# Shaping a minibinder against a DUF7344 protein

The target is a DUF7344 domain-containing protein, and the sequence shown may be just one domain of it.

Target: MNSDTTNAEQGSGDGSLPPNEIFDLLLNRRRRHALYFLSRRVGAVSIEELADGIAHREGTKRPDDRERISTGLHHIHLPKLVEAKVVTYDPATERVERLPACERLDPYLELAETDDLVHSPCPK

The binder is an 80-residue design built from two helices.

Starting binder: SSLDDAASELERLEREFERNLREDFRDAFEKAKEEIRRASDDDEDDLDEELRRLERLADRLFAPLVEIYRKAIRAAARRR

The predicted pose of the binder on its target:
Amino acid sequence: MNSDTTNAEQGSGDGSLPPNEIFDLLLNRRRRHALYFLSRRVGAVSIEELADGIAHREGTKRPDDRERISTGLHHIHLPKLVEAKVVTYDPATERVERLPACERLDPYLELAETDDLVHSPCPK
Amino acid sequence: SSLDDAASELERLEREFERNLREDFRDAFEKAKEEIRRASDDDEDDLDEELRRLERLADRLFAPLVEIYRKAIRAAARRR
């Protein structure tokens, strides 16, 4: 049986996130905050719950800010996260859920969260 | 010898991968900085703080992500 596994080394998409995609996903504050929120939840959440959670973490409750967050989620951040296969988005229910592949982000997300917490307002 | 040729080719490939990886990281980092500047309004102190936070995060992420590539290259070199 002839095996051409040497060619598979370069082009085999093993379903994992390449390091440059991890880097790009985590450099945006809104994407990090979305991922923090999802990591603390079991099951799917509505996009509105996600937008509210991000707005709360950023320390603003103005309606315009929440709408801007929701718009960015719809048009920029969720498409990137879905394309990377770390979340699912169901447009019929407008709900978002972590996929198992998102666990590959967890070590790097923990690094980022430590820095984010130091610079965040402390809870009372 | 063909073993020496294979080792030289792997070293060349390693340098090429590392350069391409650094270029991809730099492009992503510059794009993220541009996003922060575009979102920034009037407060230069907030802008500077956000840019410093981004730089620290990028530095903290860089080494472990580069190591993933280095391990893959070393594994390929062991198959010579």
């Amino acid at each position: 049986m002839n095996s051409d596994t040497t060619n598979a080394e370069q082009g085999s998409g093993d379903g994992s996130l390449p390091p440059n995609e991890i880097f790009d996903l985590l450099l945006n504050r809104r994407r990090r905050h979305a991922l923090y929120f999802l990591s603390r939840r079991v099951g799917a959440v509505s996009i509105e719950e996600l937008a509210d959670g991000i707005a709360h973490r950023e320390g603003t409750k103005r309606p315009d800010d929440r709408e801007r967050i929701s718009t960015g989620l719809h048009h920029i951040h969720l498409p990137k996260l879905v394309e990377a296969k770390v979340v699912t988005y169901d447009p019929a229910t407008e709900r978002v859920e972590r996929l198992p592949a998102c666990e590959r982000l967890d070590p790097y997300l923990e690094l980022a969260e430590t820095d984010d917490l130091v610079h965040s307002p402390c809870p009372k | 010898s063909s073993l020496d040729d294979a080792a030289s080719e792997l070293e060349r490939l390693e340098r090429e991968f590392e350069r391409n990886l650094r270029e991809d990281f730099r492009d992503a980092f510059e794009k993220a900085k541009e996003e922060i500047r575009r979102a920034s309004d009037d407060d230069e102190d907030d802008l500077d703080e956000e840019l410093r936070r981004l730089e620290r995060l990028a530095d903290r992420l860089f080494a472990p992500l580069v190591e993933i590539y280095r391990k893959a290259i070393r594994a390929a070199a062991r198959r010579r």

The site is mostly helical. It combines the target's nonpolar P19, F23, L26, L27, Y108 and L111 with charged residues such as R29, R32 and D115. All structures and binding effects here are predicted by evaluating modelled interfaces, not measured. Each mutant is compared with the template, the best design so far, and mutations always refer to the binder.

## The second helix and its polar neighbours

Binder L65 packs against target P19, I22, F23 and Y108. Does the binder bind the target better with L65P?

Prediction: No, far worse. No reliable bound arrangement emerges. Proline cannot donate a backbone hydrogen bond and probably distorts the helix here.

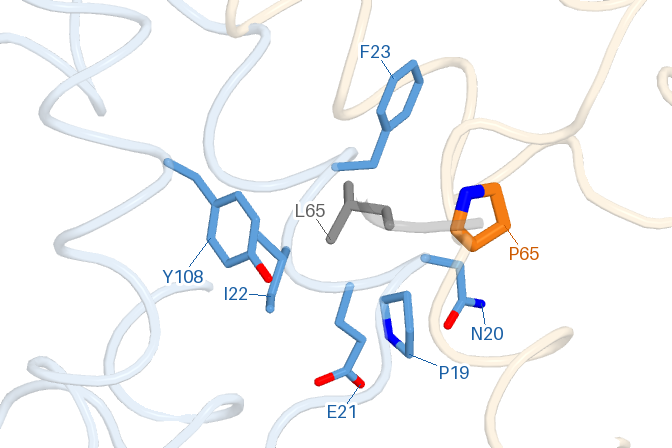
L65P, overlaid on the earlier pose, near target P19, I22, F23 and Y108, with the old side chain gray, the new one orange and target residues blue. The close-ups each come from a single predicted structure, whose polar contacts are dashed; the description keeps to bonds found in a majority of the models.

Binder L57 rests on target R32 and A112. Is L57A likely to be harmful to binding?

Prediction: Yes, likely very harmful. The mutant cannot be placed with confidence. Alanine suits helices, so the likelier problem is that it leaves leucine's space unfilled.

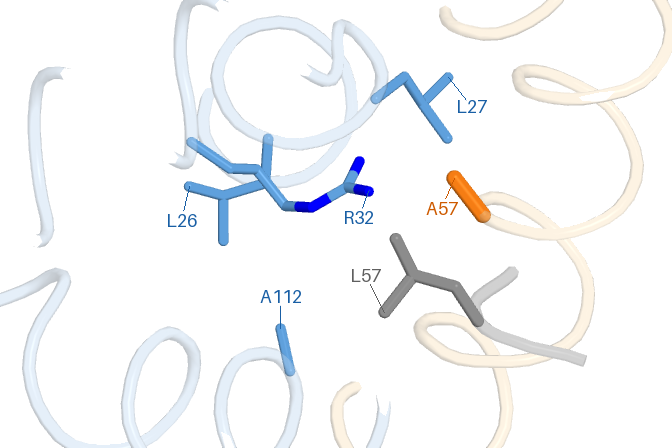
L57A beside target L26, L27, R32 and A112.

Binder E35 hydrogen-bonds to target N28, E49 grazes target H119, and R79 has no lasting contact. After E35R, E49D and R79E, does the binder bind more or less avidly?

Prediction: Much less avidly, it seems, with no dependable binding geometry. Arginine at 35 could lose the hydrogen bond and repel the target's arginines near N28, but the three effects cannot be separated.

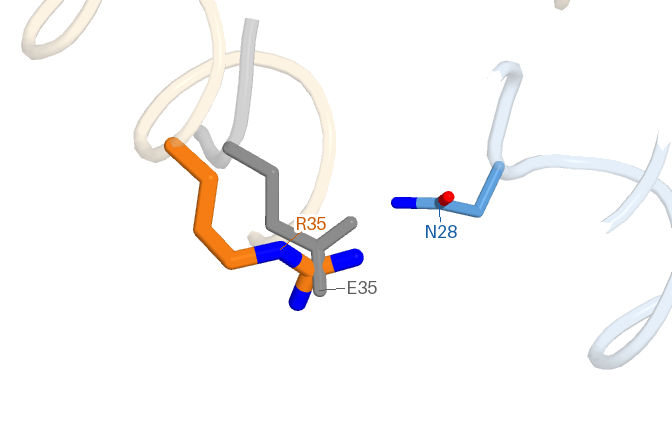
E35R, overlaid on the earlier pose, beside target N28.

Binder E35 bonds to target N28, L57 meets target R32 and A112, and A58 touches target F23. Is binding better with E35S, L57N and A58P?

Prediction: No, far worse, and the docking is uncertain. A shortened hydrogen-bond partner, a polar replacement for leucine and a mid-helix proline could each contribute.

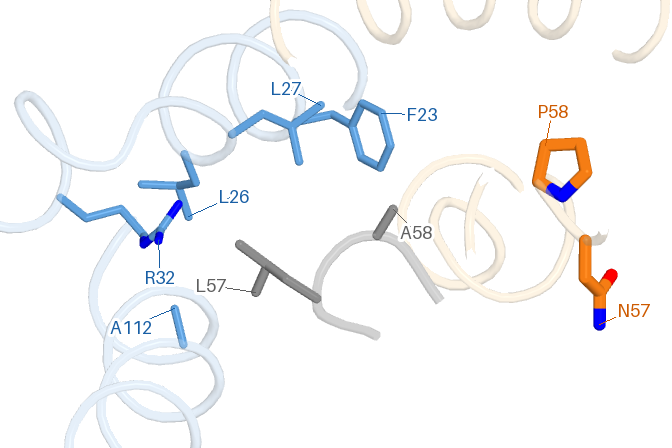
L57N and A58P, overlaid on the earlier pose, near target F23, L27, R32 and A112.

## Around target F23 and Y108

Binder A28 touches target F23, P64 touches target Y108, and I73 has no regular partner. Are A28Q, P64L and I73A likely to harm binding?

Prediction: No, likely beneficial, and this mutant becomes the template. Q28 reaches target F23 and D24, L64 covers target P107, Y108 and L111, and A73 stays off the interface. Binder L21 and F62 gain target F23 and L61 gains target L111, while F25 loses target N20 and A58 loses F23. Replacing proline may regularize the helix and add nonpolar contact, though no single mutation can be credited.

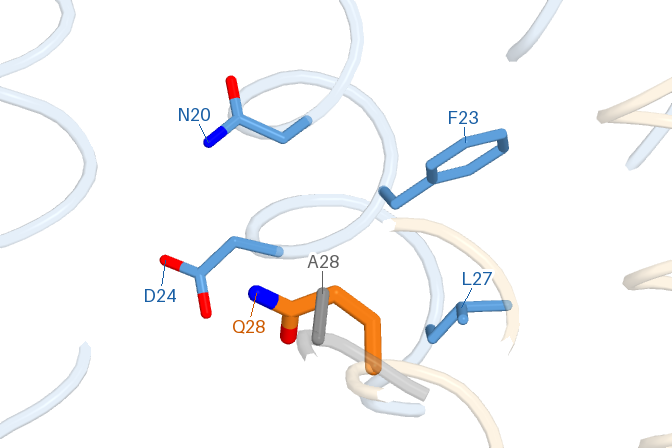
A28Q beside target N20, F23, D24 and L27.

Binder A72 makes no consistent target contact. After A72R, does the binder bind more or less avidly?

Prediction: Apparently neither; binding looks unchanged, and the template stays. R72 finds no stable partner, which may explain the result, and binder L61 slips off target L111.

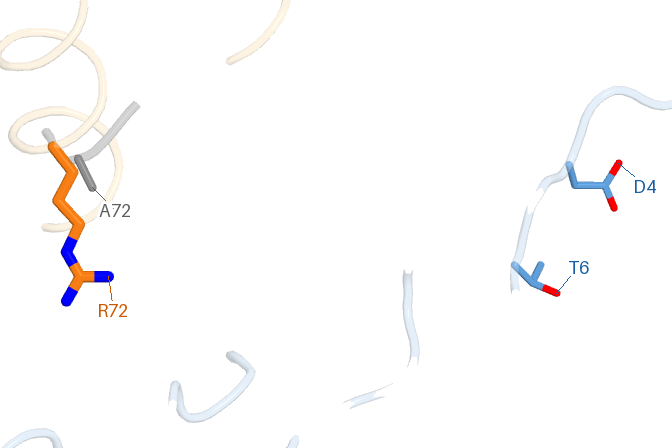
A72R with target D4 and T6.

Binder L57 lies on target R32 and A112, and L65 on target P19, I22, F23 and Y108. Is binding better with L57M and L65K?

Prediction: No, far worse, with no trustworthy complex. Burying lysine's charge among nonpolar residues is a plausible cause, although the methionine may also fit poorly.

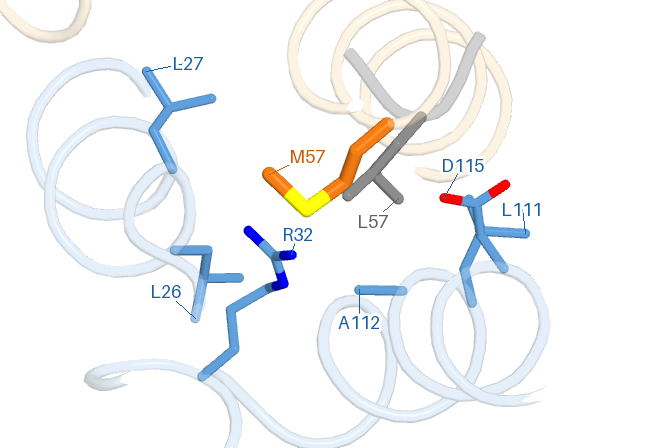
L57M among target L27, R32, L111 and A112.

Binder F25 packs against target F23. Is F25K likely to be harmful to binding?

Prediction: No, likely beneficial, so it joins the template. K25 still touches F23. Binder L57 and A58 gain target L27, and L61 trades target L111 for L26. Lysine's flexible hydrocarbon stem may cover F23 while letting the helices settle more easily than a rigid ring does.

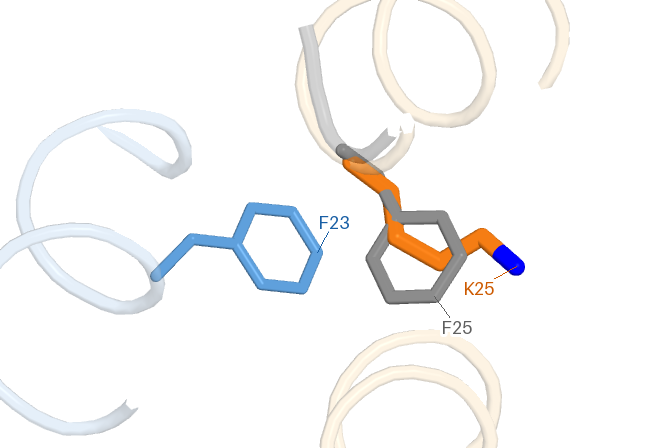
F25K beside target F23.

Binder L65 still contacts target P19, I22, F23 and Y108. After L65A, does the binder bind more or less avidly?

Prediction: More avidly, it seems, and the template takes it up. A65 touches only Y108, while binder L57 loses target L27 and L61 loses target F23. These losses do not explain the gain. Perhaps alanine relieves crowding while preserving the helix, which proline would not.

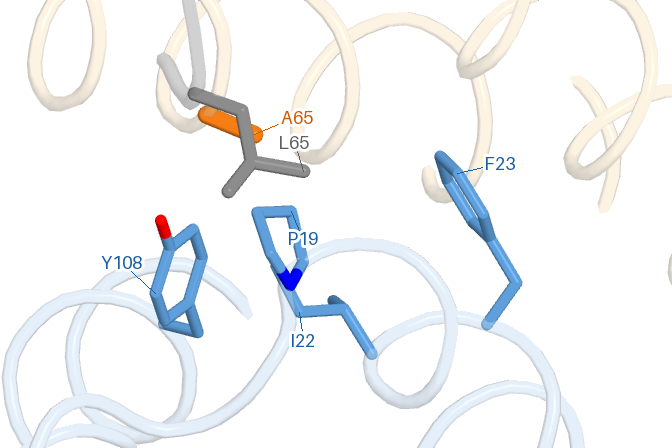
L65A near target P19, I22, F23 and Y108.

Binder K25 meets target F23, L61 meets target L26 and Y108, and L64 meets target P107, Y108 and L111. Is binding better with K25L, L61F and L64I?

Prediction: No, worse. L25 and I64 keep the same partners, and F61 adds target F23, L27 and A112. However, binder A58 loses L27 and F62 loses F23. The larger ring may displace its neighbours, but either of the other mutations could be responsible.

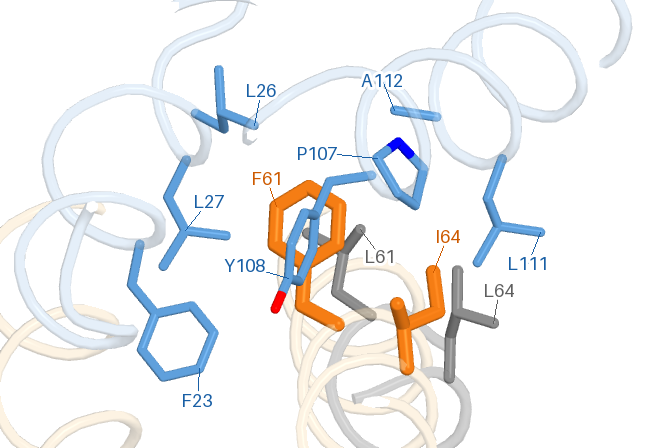
L61F and L64I near target F23, L26, L27, P107, Y108 and L111.

## Near target R29 and beyond

Binder E50 forms a salt bridge with target R29, and L54 packs against target L27. Are E50G and L54K likely to harm binding?

Prediction: Yes, likely very harmful, and no convincing placement is found. Glycine removes the charge pair and loosens helices, while lysine brings positive charge to a nonpolar contact near target arginines. Either could matter.

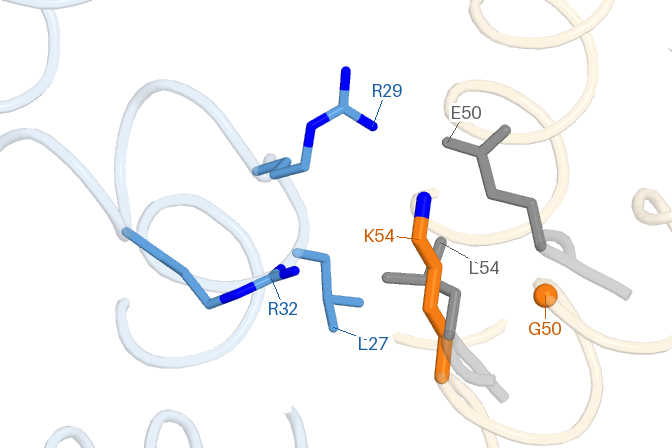
E50G and L54K, overlaid on the earlier pose, near target L27, R29 and R32.

Binder S2, in the first helix, and S40, in the loop, lack persistent target contacts. After S2R and S40F, does the binder bind more or less avidly?

Prediction: Apparently neither; binding looks unchanged. Neither new side chain engages the target, which probably explains why, and neither is kept.

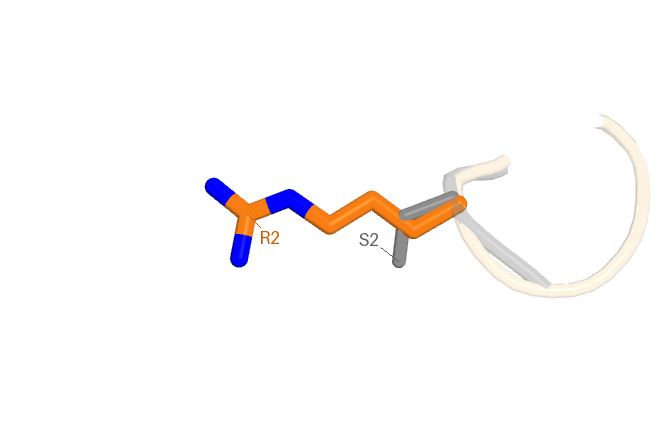
S2R, with the old binder overlaid on the new pose and no target residue close enough to draw.

Binder D27 and K71 also have no regular target partners. Is binding better with D27R and K71R?

Prediction: No, about the same, so the template stands. Both arginines stay off the interface, where even a charge reversal seems tolerated.

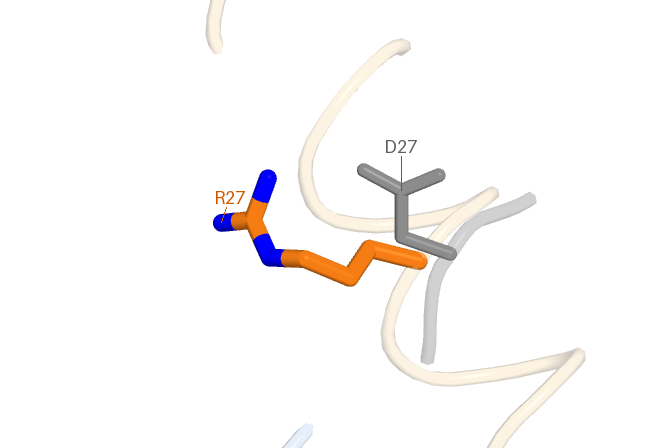
D27R, with no target residue close enough to draw.

## Facing target P19 and F23

Binder K25 lies against target F23. Is K25Y likely to be harmful to binding?

Prediction: Yes, likely harmful. Y25 still touches F23, so the contacts offer no explanation. Like the original phenylalanine, tyrosine trails lysine, suggesting that a bulky ring fits this spot less well.

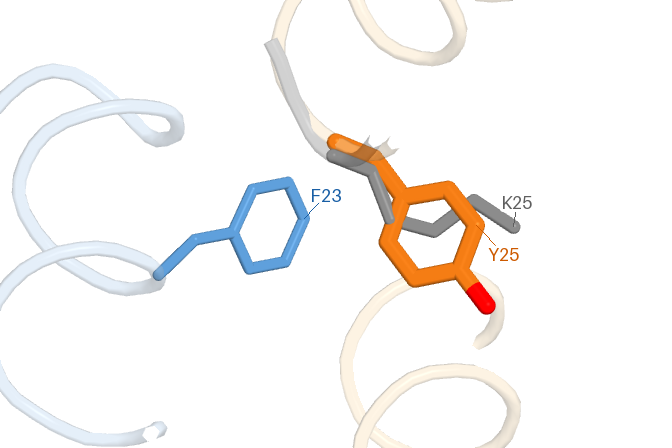
K25Y beside target F23.

Binder L21 packs against target P19 and F23, while A72 has no steady partner. After L21A and A72R, does the binder bind more or less avidly?

Prediction: More avidly, it seems, and both enter the template. A21 retains only P19, and R72 forms a salt bridge with target D14. Binder D24 now touches target F23 and hydrogen-bonds to the backbone of target N20, and Q28 also bonds to N20. A72R alone was neutral on an earlier template, so trimming L21 may let these polar contacts form, but L21A was never tried alone.

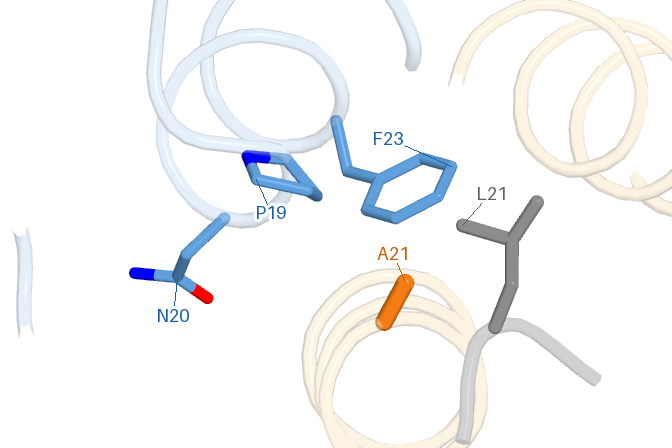
L21A beside target P19, N20 and F23.

The binder's own N20 has no lasting contact, its A32 touches target L27, and its A65 touches target Y108. Is binding better with N20L, A32Y and A65I?

Prediction: No, far worse, and the bound position is unresolved. Enlarging both contacting alanines may force the surfaces apart, though no one mutation can be blamed.

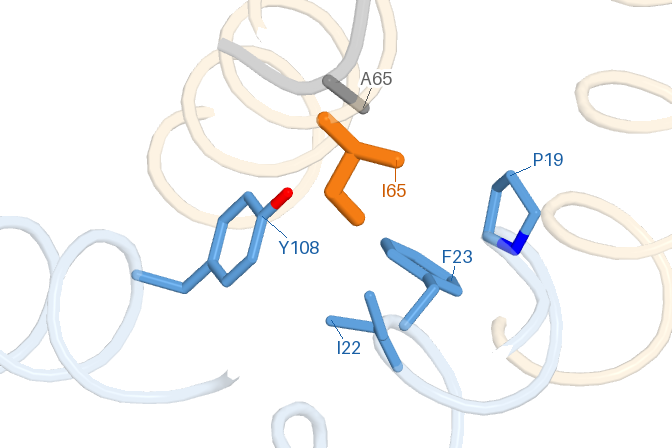
A65I near target P19, I22, F23 and Y108.

## What the target wants

The best design carries L21A, F25K, A28Q, P64L, L65A, A72R and I73A. It has a confidently modelled interface and is predicted to bind far better than the starting binder.

Final binder: SSLDDAASELERLEREFERNAREDKRDQFEKAKEEIRRASDDDEDDLDEELRRLERLADRLFALAVEIYRKRARAAARRR

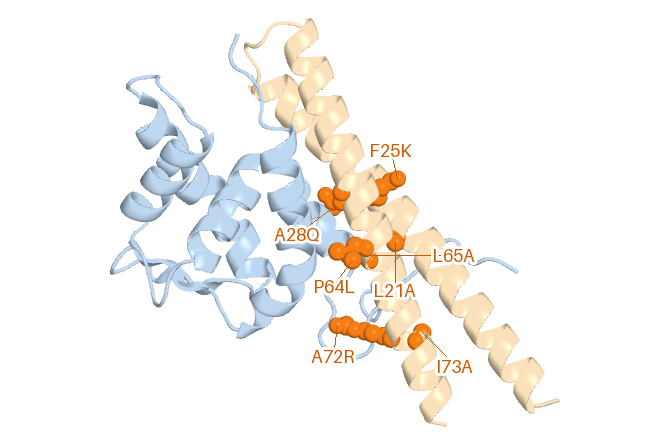
The final complex, with the target pale blue, the binder pale orange and side chains that differ from the start as orange spheres.

The predictions favor a nonpolar face on the binder's second helix. L54, L57, L61, F62, L64 and I68 together cover target F23, L26, L27, P107, Y108, L111 and A112. Position 57 appears to need more than alanine, whereas 65 does better with alanine than with leucine. The best design also has alanine at 21, 32 and 58, although the evidence there comes from combined mutations. Against target F23, position 25 favors flexible lysine over an aromatic ring.

Polar side chains complete the modelled interface. Binder D24 and Q28 hydrogen-bond to target N20, R53 and R56 bond to target H119, R56 and R60 pair with target D115, and R72 pairs with target D14.

The predictions argue against proline in the contacting helix, lysine in the nonpolar patch and extra bulk at the small positions. Binder E35 and E50 are prudent to keep, though neither was changed alone. Mutations that stay clear of the target offer little expected gain.